# Fitting a minibinder to a CBS domain-containing protein

The surface our binder covers is mostly helical: a patch of leucine, alanine and valine side chains, bordered by glutamates and a lysine. It belongs to our target, a CBS domain-containing protein from Phycisphaerae.

The target sequence: MTTTTQATIETIMTRNPVVISMGTSLAELAEVLEGNQISGVPVVDPHEQIVGVVSKTDLVSRLVEGGRAGFLPDLARAASDLEEPLGSVDDIMTGDPVTAVPTDSIASVARRMASECVHRVIVIDAERRPVGVVTTLDVLGVFPG

Our 63-residue starting minibinder: PRILPVTLDGEPYIITIDYPAGRRPRPRFRRAADDPAAADAGLTPREYRRLRLAYILYHLINN

Folding the sequences together gives this model.
């Protein structure tokens, strides 16, 4: 029963994660999150090395802080604001994201998610390139019903 | 289905969201003045993009 949490994180991670580049517009971020049915995505530099993570919560919070979110008529204004050339993922991403390596145990990653209060961890290789993503739902899926 | 009236640049549009069982929600877009049976085909690329972004924001906020 408990031995499954001793397995490495690579056994449960989503491989070949969708990533986005620095400078990606907020409109493109919205399309990526919706089109891939994901709630967050790693941001990489030109060498494909992780520099941050950005989520739908970050995107929605940007709209709320700008006073643009609200009732249905405001959705069109918010969509137009996402097309503004001044907005990119760099402005809203979390720098220094919580990461893991493929050989980390599921248990250790779960503890780190709890202590860091994060819902996803980016799995990186020795060159700091994303190779996987693990979410709290992935971890929960290890436990028998 | 869910009906979302939206206004872009002072012009009224309708987003209709279908919720087929066991499938992703499907948005359809039209100008409010157009026949509801008309397809999305009459929209400019800019209109479509903005309506699609409005739908995406609605979906992200509510899910």
């Amino acid at each position: 029963m408990t031995t499954t949490t001793q397995a490495t994180i690579e056994t449960i991670m989503t491989r070949n994660p969708v990533v986005i580049s620095m400078g990606t517009s907020l409109a493109e971020l919205a399309e990526v999150l919706e089109g891939n049915q994901i709630s967050g995505v790693p941001v990489v530099d030109p060498h494909e090395q992780i520099v941050g993570v950005v989520s739908k919560t970050d995107l929605v919070s940007r709209l709320v802080e700008g006073g643009r979110a609200g009732f249905l008529p405001d959705l069109a204004r918010a969509a137009s604001d996402l097309e503004e050339p001044l907005g990119s993922v760099d402005d809203i991403m979390t720098g220094d994201p919580v990461t893991a390596v493929p050989t980390d145990s599921i248990a250790s990653v779960a503890r780190r998610m709890a202590s860091e209060c994060v819902h996803r961890v980016i799995v990186i290789d020795a060159e700091r390139r994303p190779v996987g993503v693990v979410t709290t739902l992935d971890v929960l899926g290890v436990f028998p019903g | 289905p869910r009906i979302l009236p939206v206004t872009l640049d002072g012009e009224p549009y309708i987003i209709t969201i279908d919720y087929p069982a066991g499938r992703r929600p499907r948005p359809r877009f039209r100008r409010a003045a157009d026949d509801p049976a008309a397809a999305d085909a009459g929209l400019t690329p800019r209109e479509y993009r903005r309506l699609r972004l409005a739908y995406i924001l609605y979906h992200l906020i509510n899910n």

Every structure and outcome here is computed rather than measured, so real binding may differ. Each trial mutates the binder, starting from the best design so far.

## Trial 1

We begin in the binder's helix with Arg49Asn + Arg50Asn + Leu53Ile. Both arginines form salt bridges with target Glu83, and Leu53 rests against target Ala27, Ala79 and Glu83. Modelled in complex, this variant is seemingly a weaker binder, so we drop it. It has no reliable placement, perhaps because charge pairing is lost.

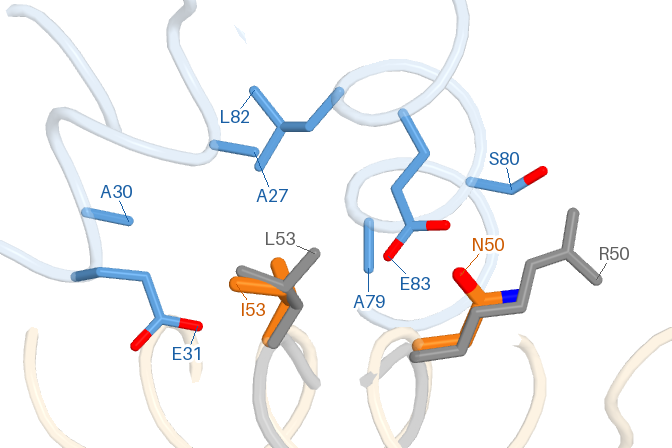
Leu53Ile and Arg50Asn near target Ala27, Ala79 and Glu83, with old side chains gray, new ones orange and target residues blue. Here and below, any dashes link polar atoms that lie close in one sampled model; the text counts only contacts that most of the models share.

## Trial 2

Next, Ile56His changes a helix residue lying against target Ala30, Glu31 and Glu34. In predicted binding, this is inferior to the best design so far. The pose is uncertain; polar histidine may suit alanine and the glutamates' carbon stems less well.

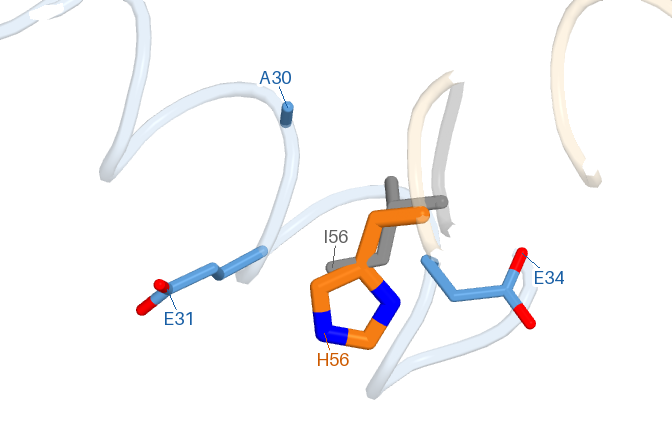
Ile56His beside target Ala30, Glu31 and Glu34.

## Trial 3

Leu57Lys alters a helix residue touching target Leu63, Ala78, Ala79 and Leu82. Predicted binding afterward: reduced, tentatively. No dependable pose emerges, probably because burying a charge among nonpolar groups is costly.

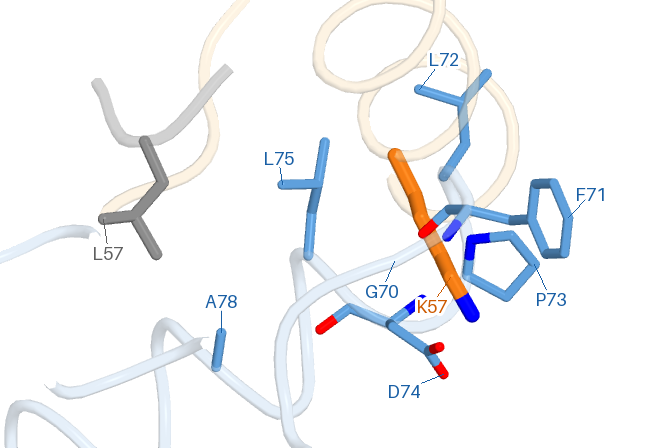
Leu57Lys, overlaid on the earlier pose, near target Leu72, Leu75 and Ala78.

## Trial 4

Now take Arg24Asn + Arg52His + Ala54Trp. Loop residue Arg24 pairs with target Glu34; in the helix, Arg52 pairs with target Glu31 and Ala54 touches target Leu75. The modelled variant seems to bind more weakly. Its placement is unclear, and either lost salt bridges or tryptophan's bulk could be responsible.

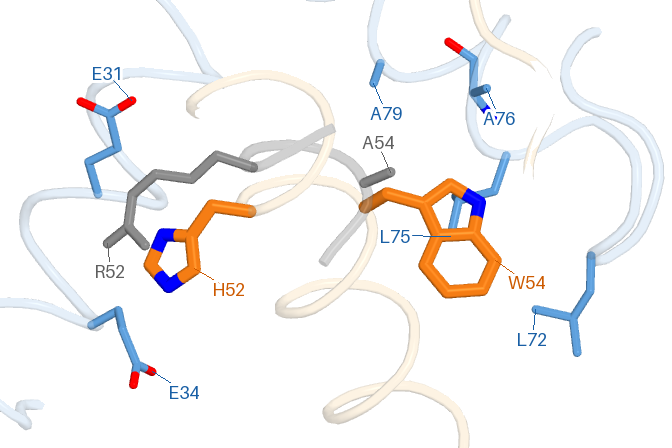
Ala54Trp and Arg52His near target Glu31, Leu75 and Ala76.

## Trial 5

Arg24Tyr + Arg49Asn + Arg52Leu replaces the salt-bridge partners of target Glu34, Glu83 and Glu31, respectively. We expect binding inferior to the best design so far, still our starting sequence. The model cannot place it securely, plausibly because attraction to the acidic border fades.

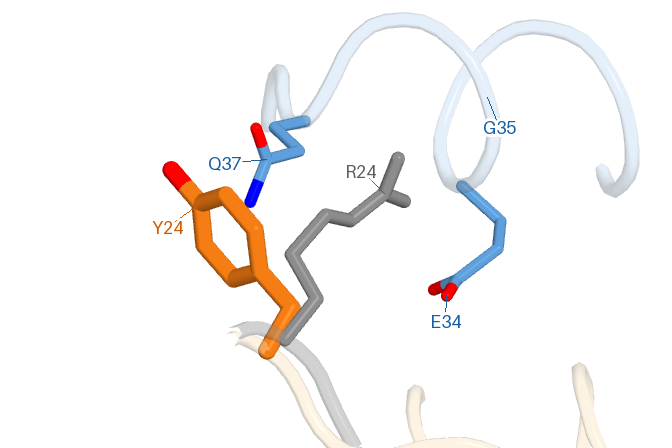
Arg24Tyr, overlaid on the earlier pose, near target Glu34 and Gln37.

## Trial 6

Leu60Phe comes near the helix's end, where leucine touches target Lys56. Predicted binding is tentatively improved, and we keep the mutation. The ring reaches target Leu33, Glu34, Lys56, Leu59 and Val60. That broader packing apparently outweighs the hydrogen bonds lost from binder His59 to target Glu34 and from binder Asn63 to target Lys56.

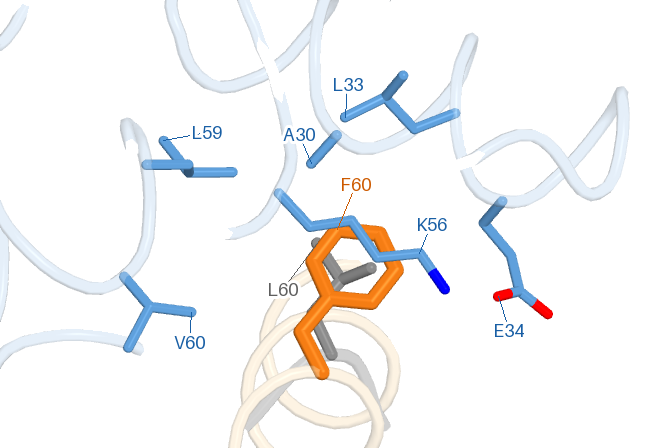
Leu60Phe among target Leu33, Lys56, Leu59 and Val60.

## Trial 7

Consider Leu8Ser + Arg49Glu + Phe60Ile. Leu8, on the first strand, touches target Ala76, Arg49 now lacks a steady partner, and Phe60 sits by target Leu33 and Leu59. In the model, this looks like a far weaker binder. No pose is trustworthy; shrinking the nonpolar side chains may contribute, as may adding negative charge.

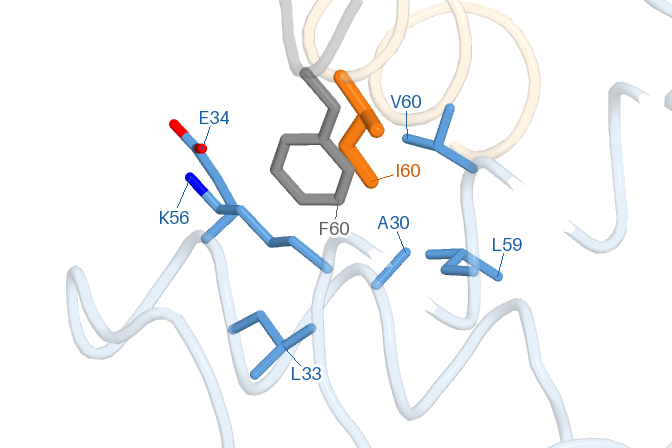
Phe60Ile near target Leu33, Lys56 and Leu59.

## Trial 8

With Leu53Phe + Ile56Leu we move to mid-helix. Leu53 touches target Ala27 and Ala79, and Ile56 meets target Ala30, Glu31 and Glu34. Computed binding is superior to the best design so far, so both stay.

Phe53 additionally reaches target Leu26, Ala30, Leu59, Leu63 and Leu82, while Leu56 keeps its predecessor's partners. Binder Ile61 also gains target Ala69 and Gly70. The ring plausibly fills a hydrophobic hollow, though neither mutation is tested alone.

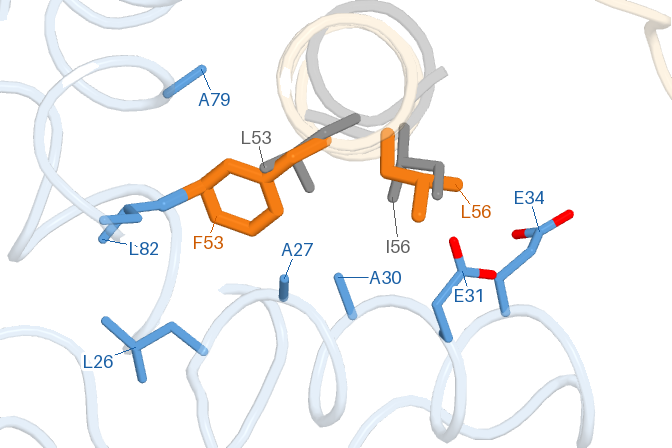
Leu53Phe and Ile56Leu near target Leu26, Ala30, Glu34 and Leu82.

## Trial 9

Next comes Arg24Leu + Tyr58Phe + Phe60Leu. Arg24 bonds to target Glu34, helix residue Tyr58 leans on target Leu75, and Phe60 contacts target Ala30, Glu34, Lys56 and Leu59. Expected binding: greatly reduced. Without a credible pose, we can only suspect the missing charge, hydroxyl or ring.

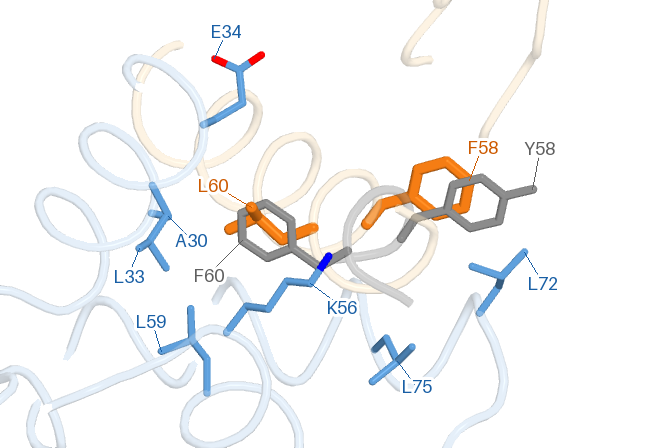
Phe60Leu and Tyr58Phe near target Leu33, Leu59 and Leu75.

## Trial 10

In Arg50Phe + Leu57Phe + Tyr58Asp, the arginine hydrogen-bonds to the backbone of target Ser80, the leucine touches target Leu59 and Leu75, and the tyrosine also touches Leu75. The modelled variant is seemingly a much weaker binder. Its position is unresolved; crowding at 57 or charge beside a leucine might explain it.

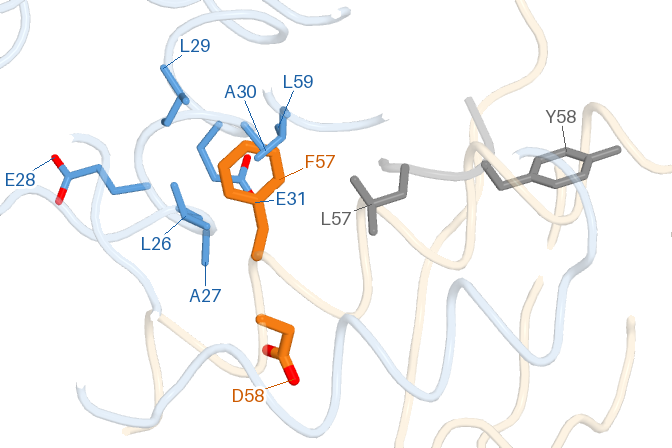
Leu57Phe and Tyr58Asp, overlaid on the earlier pose, with target Leu26, Ala30 and Leu59.

## Trial 11

Ala37Asp + Asn63Gln changes loop residues with no lasting target contact. The prediction puts binding ahead of the best design so far, and we carry both forward.

Gln63 hydrogen-bonds to target Lys56, perhaps thanks to its longer reach, while Asp37 remains unengaged. But the pose shifts, loosening the first strand from target Leu72 and Ala76 and bringing binder Asp9 near like-charged target Glu83. The contacts explain this result only partly.

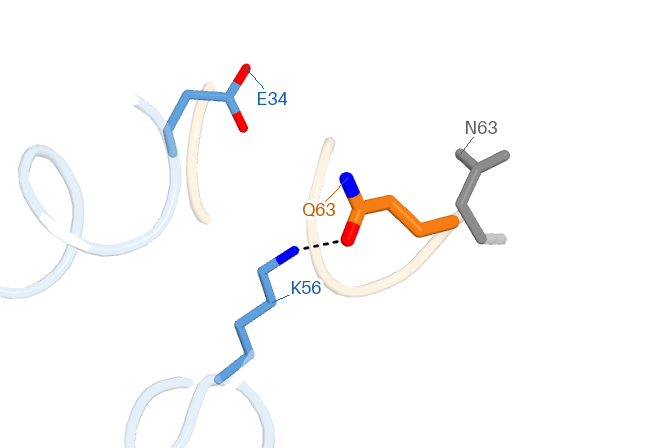
Asn63Gln near target Glu34 and Lys56.

## Trial 12

Now try Leu4Ala + Ala54Val + Leu57Val. Strand residue Leu4 grazes target Leu75, Ala54 brushes target Leu82, and Leu57 rests on target Leu59 and Leu82. Modelled binding: improved, tentatively, so we keep all three.

The pose shifts again. Ala4 meets target Leu72, Val54 meets target Leu75 and Ala76, and Val57 meets target Val60, Leu63 and Leu75. The strand regains its packing, and binder Asp9's backbone bonds to target Ser80. Redistributing bulk may let helix and strand settle together.

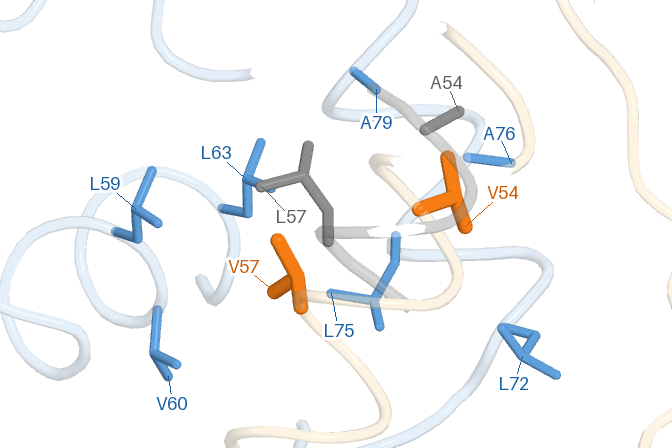
Leu57Val and Ala54Val among target Val60, Leu63, Leu75 and Ala76.

## Trial 13

Val6Leu + Thr7Arg + Phe60Leu spans strand and helix. Val6 touches target Leu72 and Ala76, Thr7 skims the same target helix, and Phe60 lies against target Lys56 and Leu59. As modelled, the variant appears to bind far more weakly.

Leu6 trades target Leu72 for Pro73, and Arg7 hardly engages. Leu60 gains target Leu33 and a backbone bond to Lys56 but loses Leu59, while binder Val57 leaves target Val60. Shallower packing may be the cost.

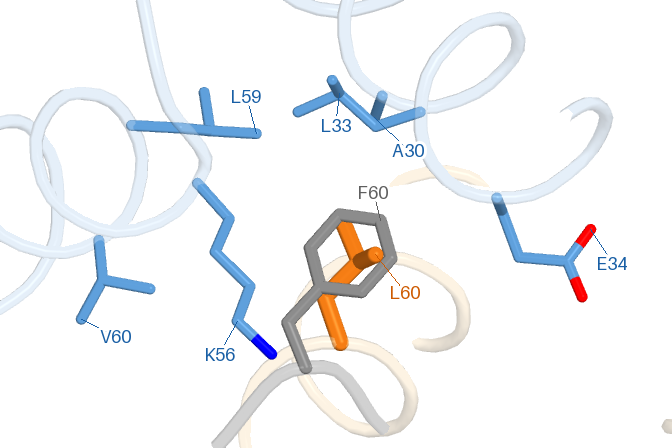
Phe60Leu near target Ala30, Leu33, Lys56 and Leu59.

## Trial 14

In Arg50Lys + Phe60Asn + Gln63Leu, the arginine only grazes target Ala79, Ser80 and Leu86, while the phenylalanine and glutamine both engage target Lys56. Predicted binding falls far below the best design so far. The pose is indeterminate, possibly because both ring packing and a hydrogen-bonding side chain disappear.

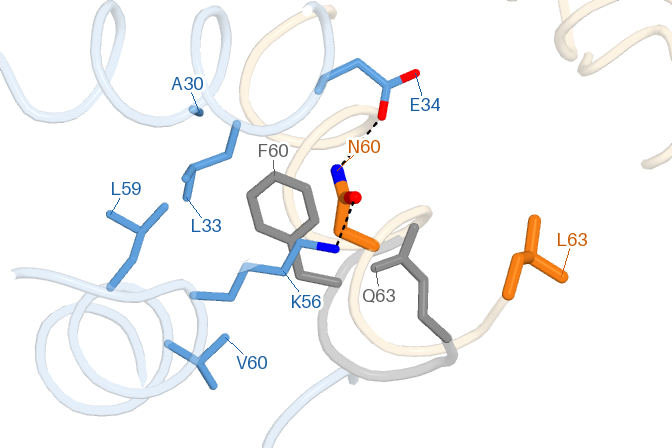
Phe60Asn and Gln63Leu near target Glu34, Lys56 and Leu59.

## Trial 15

Asp9Glu + Phe60Leu changes the loop residue whose backbone bonds to target Ser80, and the ring beside target Lys56 and Leu59. Computed binding is tentatively reduced.

Glu9 keeps its bond but approaches like-charged target Glu84. Leu60 touches target Ala30, Leu33 and Glu34 but misses Lys56 and Leu59, and binder Gln63 loses its hydrogen bond. These costs seem to outweigh gains such as binder Arg50's salt bridge to target Glu84.

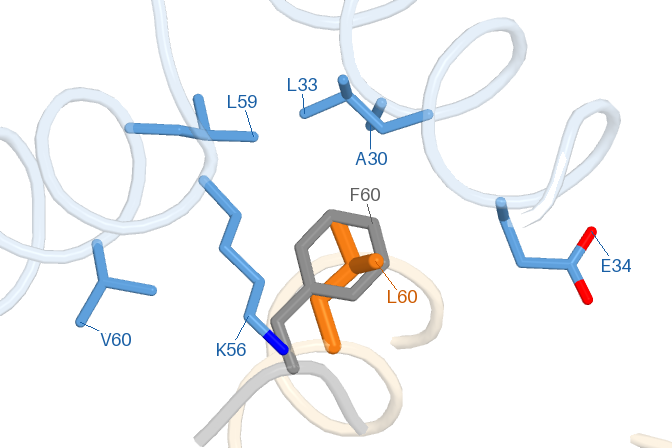
Phe60Leu beside target Leu33, Glu34 and Leu59.

## Trial 16

Ala38Asp + Ala39Asp + Arg50Asn replaces loop alanines without steady partners and the arginine skimming target Ala79, Ser80 and Leu86. Modelled with the target, this is seemingly a stronger binder, and we adopt it.

Asn50 settles against target Leu86, binder Arg49 gains target Ala27, and binder Phe53 gains target Leu82. A shorter residue at 50 may let the helix sit closer here, although it also featured in trial 1's rejected combination. Contacts reveal no role for the aspartates.

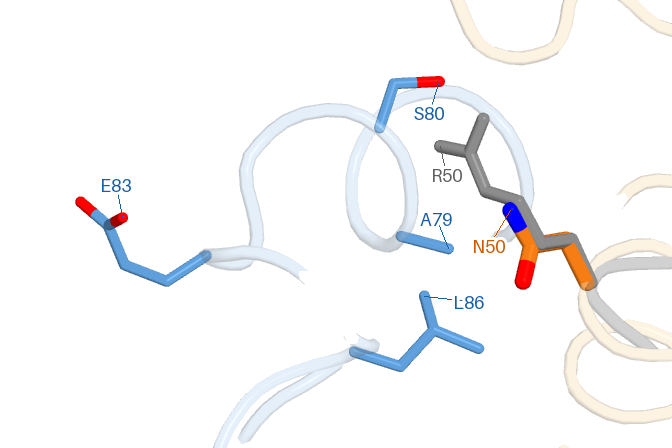
Arg50Asn near target Ala79, Ser80, Glu83 and Leu86.

## Trial 17

Arg52Lys + Leu56Arg changes the salt-bridge partner of target Glu31 and the leucine against target Ala30, Glu31 and Glu34. Binding is predicted to be far inferior to the best design so far. No convincing pose appears; despite nearby glutamates, position 56 probably prefers nonpolar packing, as trial 2 suggests.

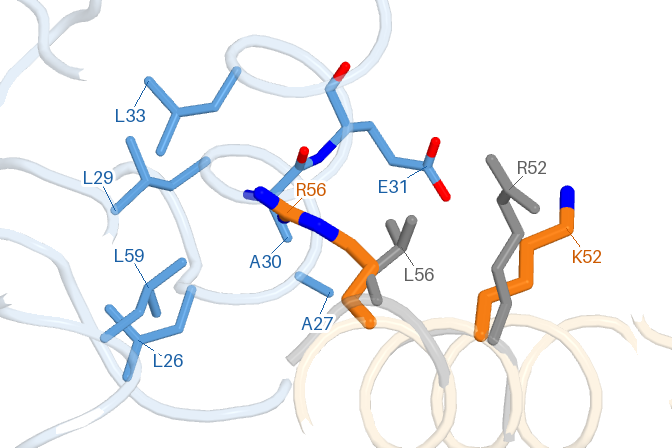
Leu56Arg and Arg52Lys, overlaid on the earlier pose, near target Ala27, Ala30 and Glu31.

## What this target wants

The overall best design comes from trial 16 and is predicted to bind far better than the start, with a confidently modelled interface. It carries the mutations of trials 6, 8, 11, 12 and 16.

Its sequence: PRIAPVTLDGEPYIITIDYPAGRRPRPRFRRAADDPDDDDAGLTPREYRNLRFVYLVYHFINQ

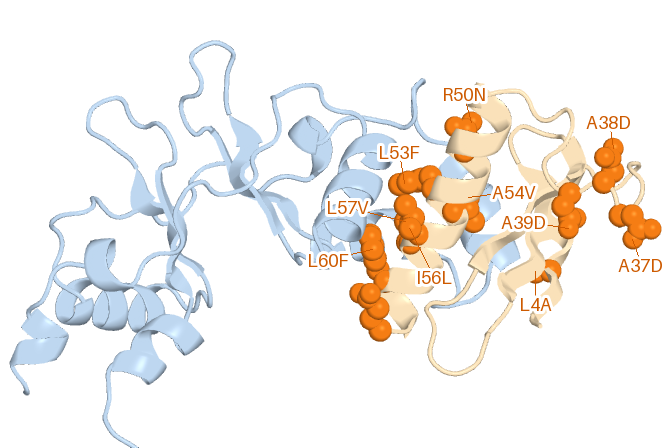
The whole final complex, with the target pale blue, the binder pale orange and side chains that differ from the start as orange spheres.

The predictions favor a nonpolar helix face with phenylalanines at binder positions 53 and 60, the first among target Leu26, Leu63 and Leu82, the second by target Leu33, Lys56 and Leu59. Only Phe60's benefit is isolated, and every combination removing it fares worse. Around these rings, the favored binder has valines at 54 and 57, leucine at 56, and Tyr58 and Ile61 against target Leu75. Its strand residues Ala4, Val6 and Leu8 cover target Leu72 and Ala76.

At the border, the predictions favor complementary polar groups: binder Arg24, Arg46 and Arg52 opposite target Glu34, Glu84 and Glu31, and binder Gln63 opposite target Lys56. They argue against polar or charged side chains at 56 and 57, shrinking the residue at 60, and stripping away several salt bridges at once.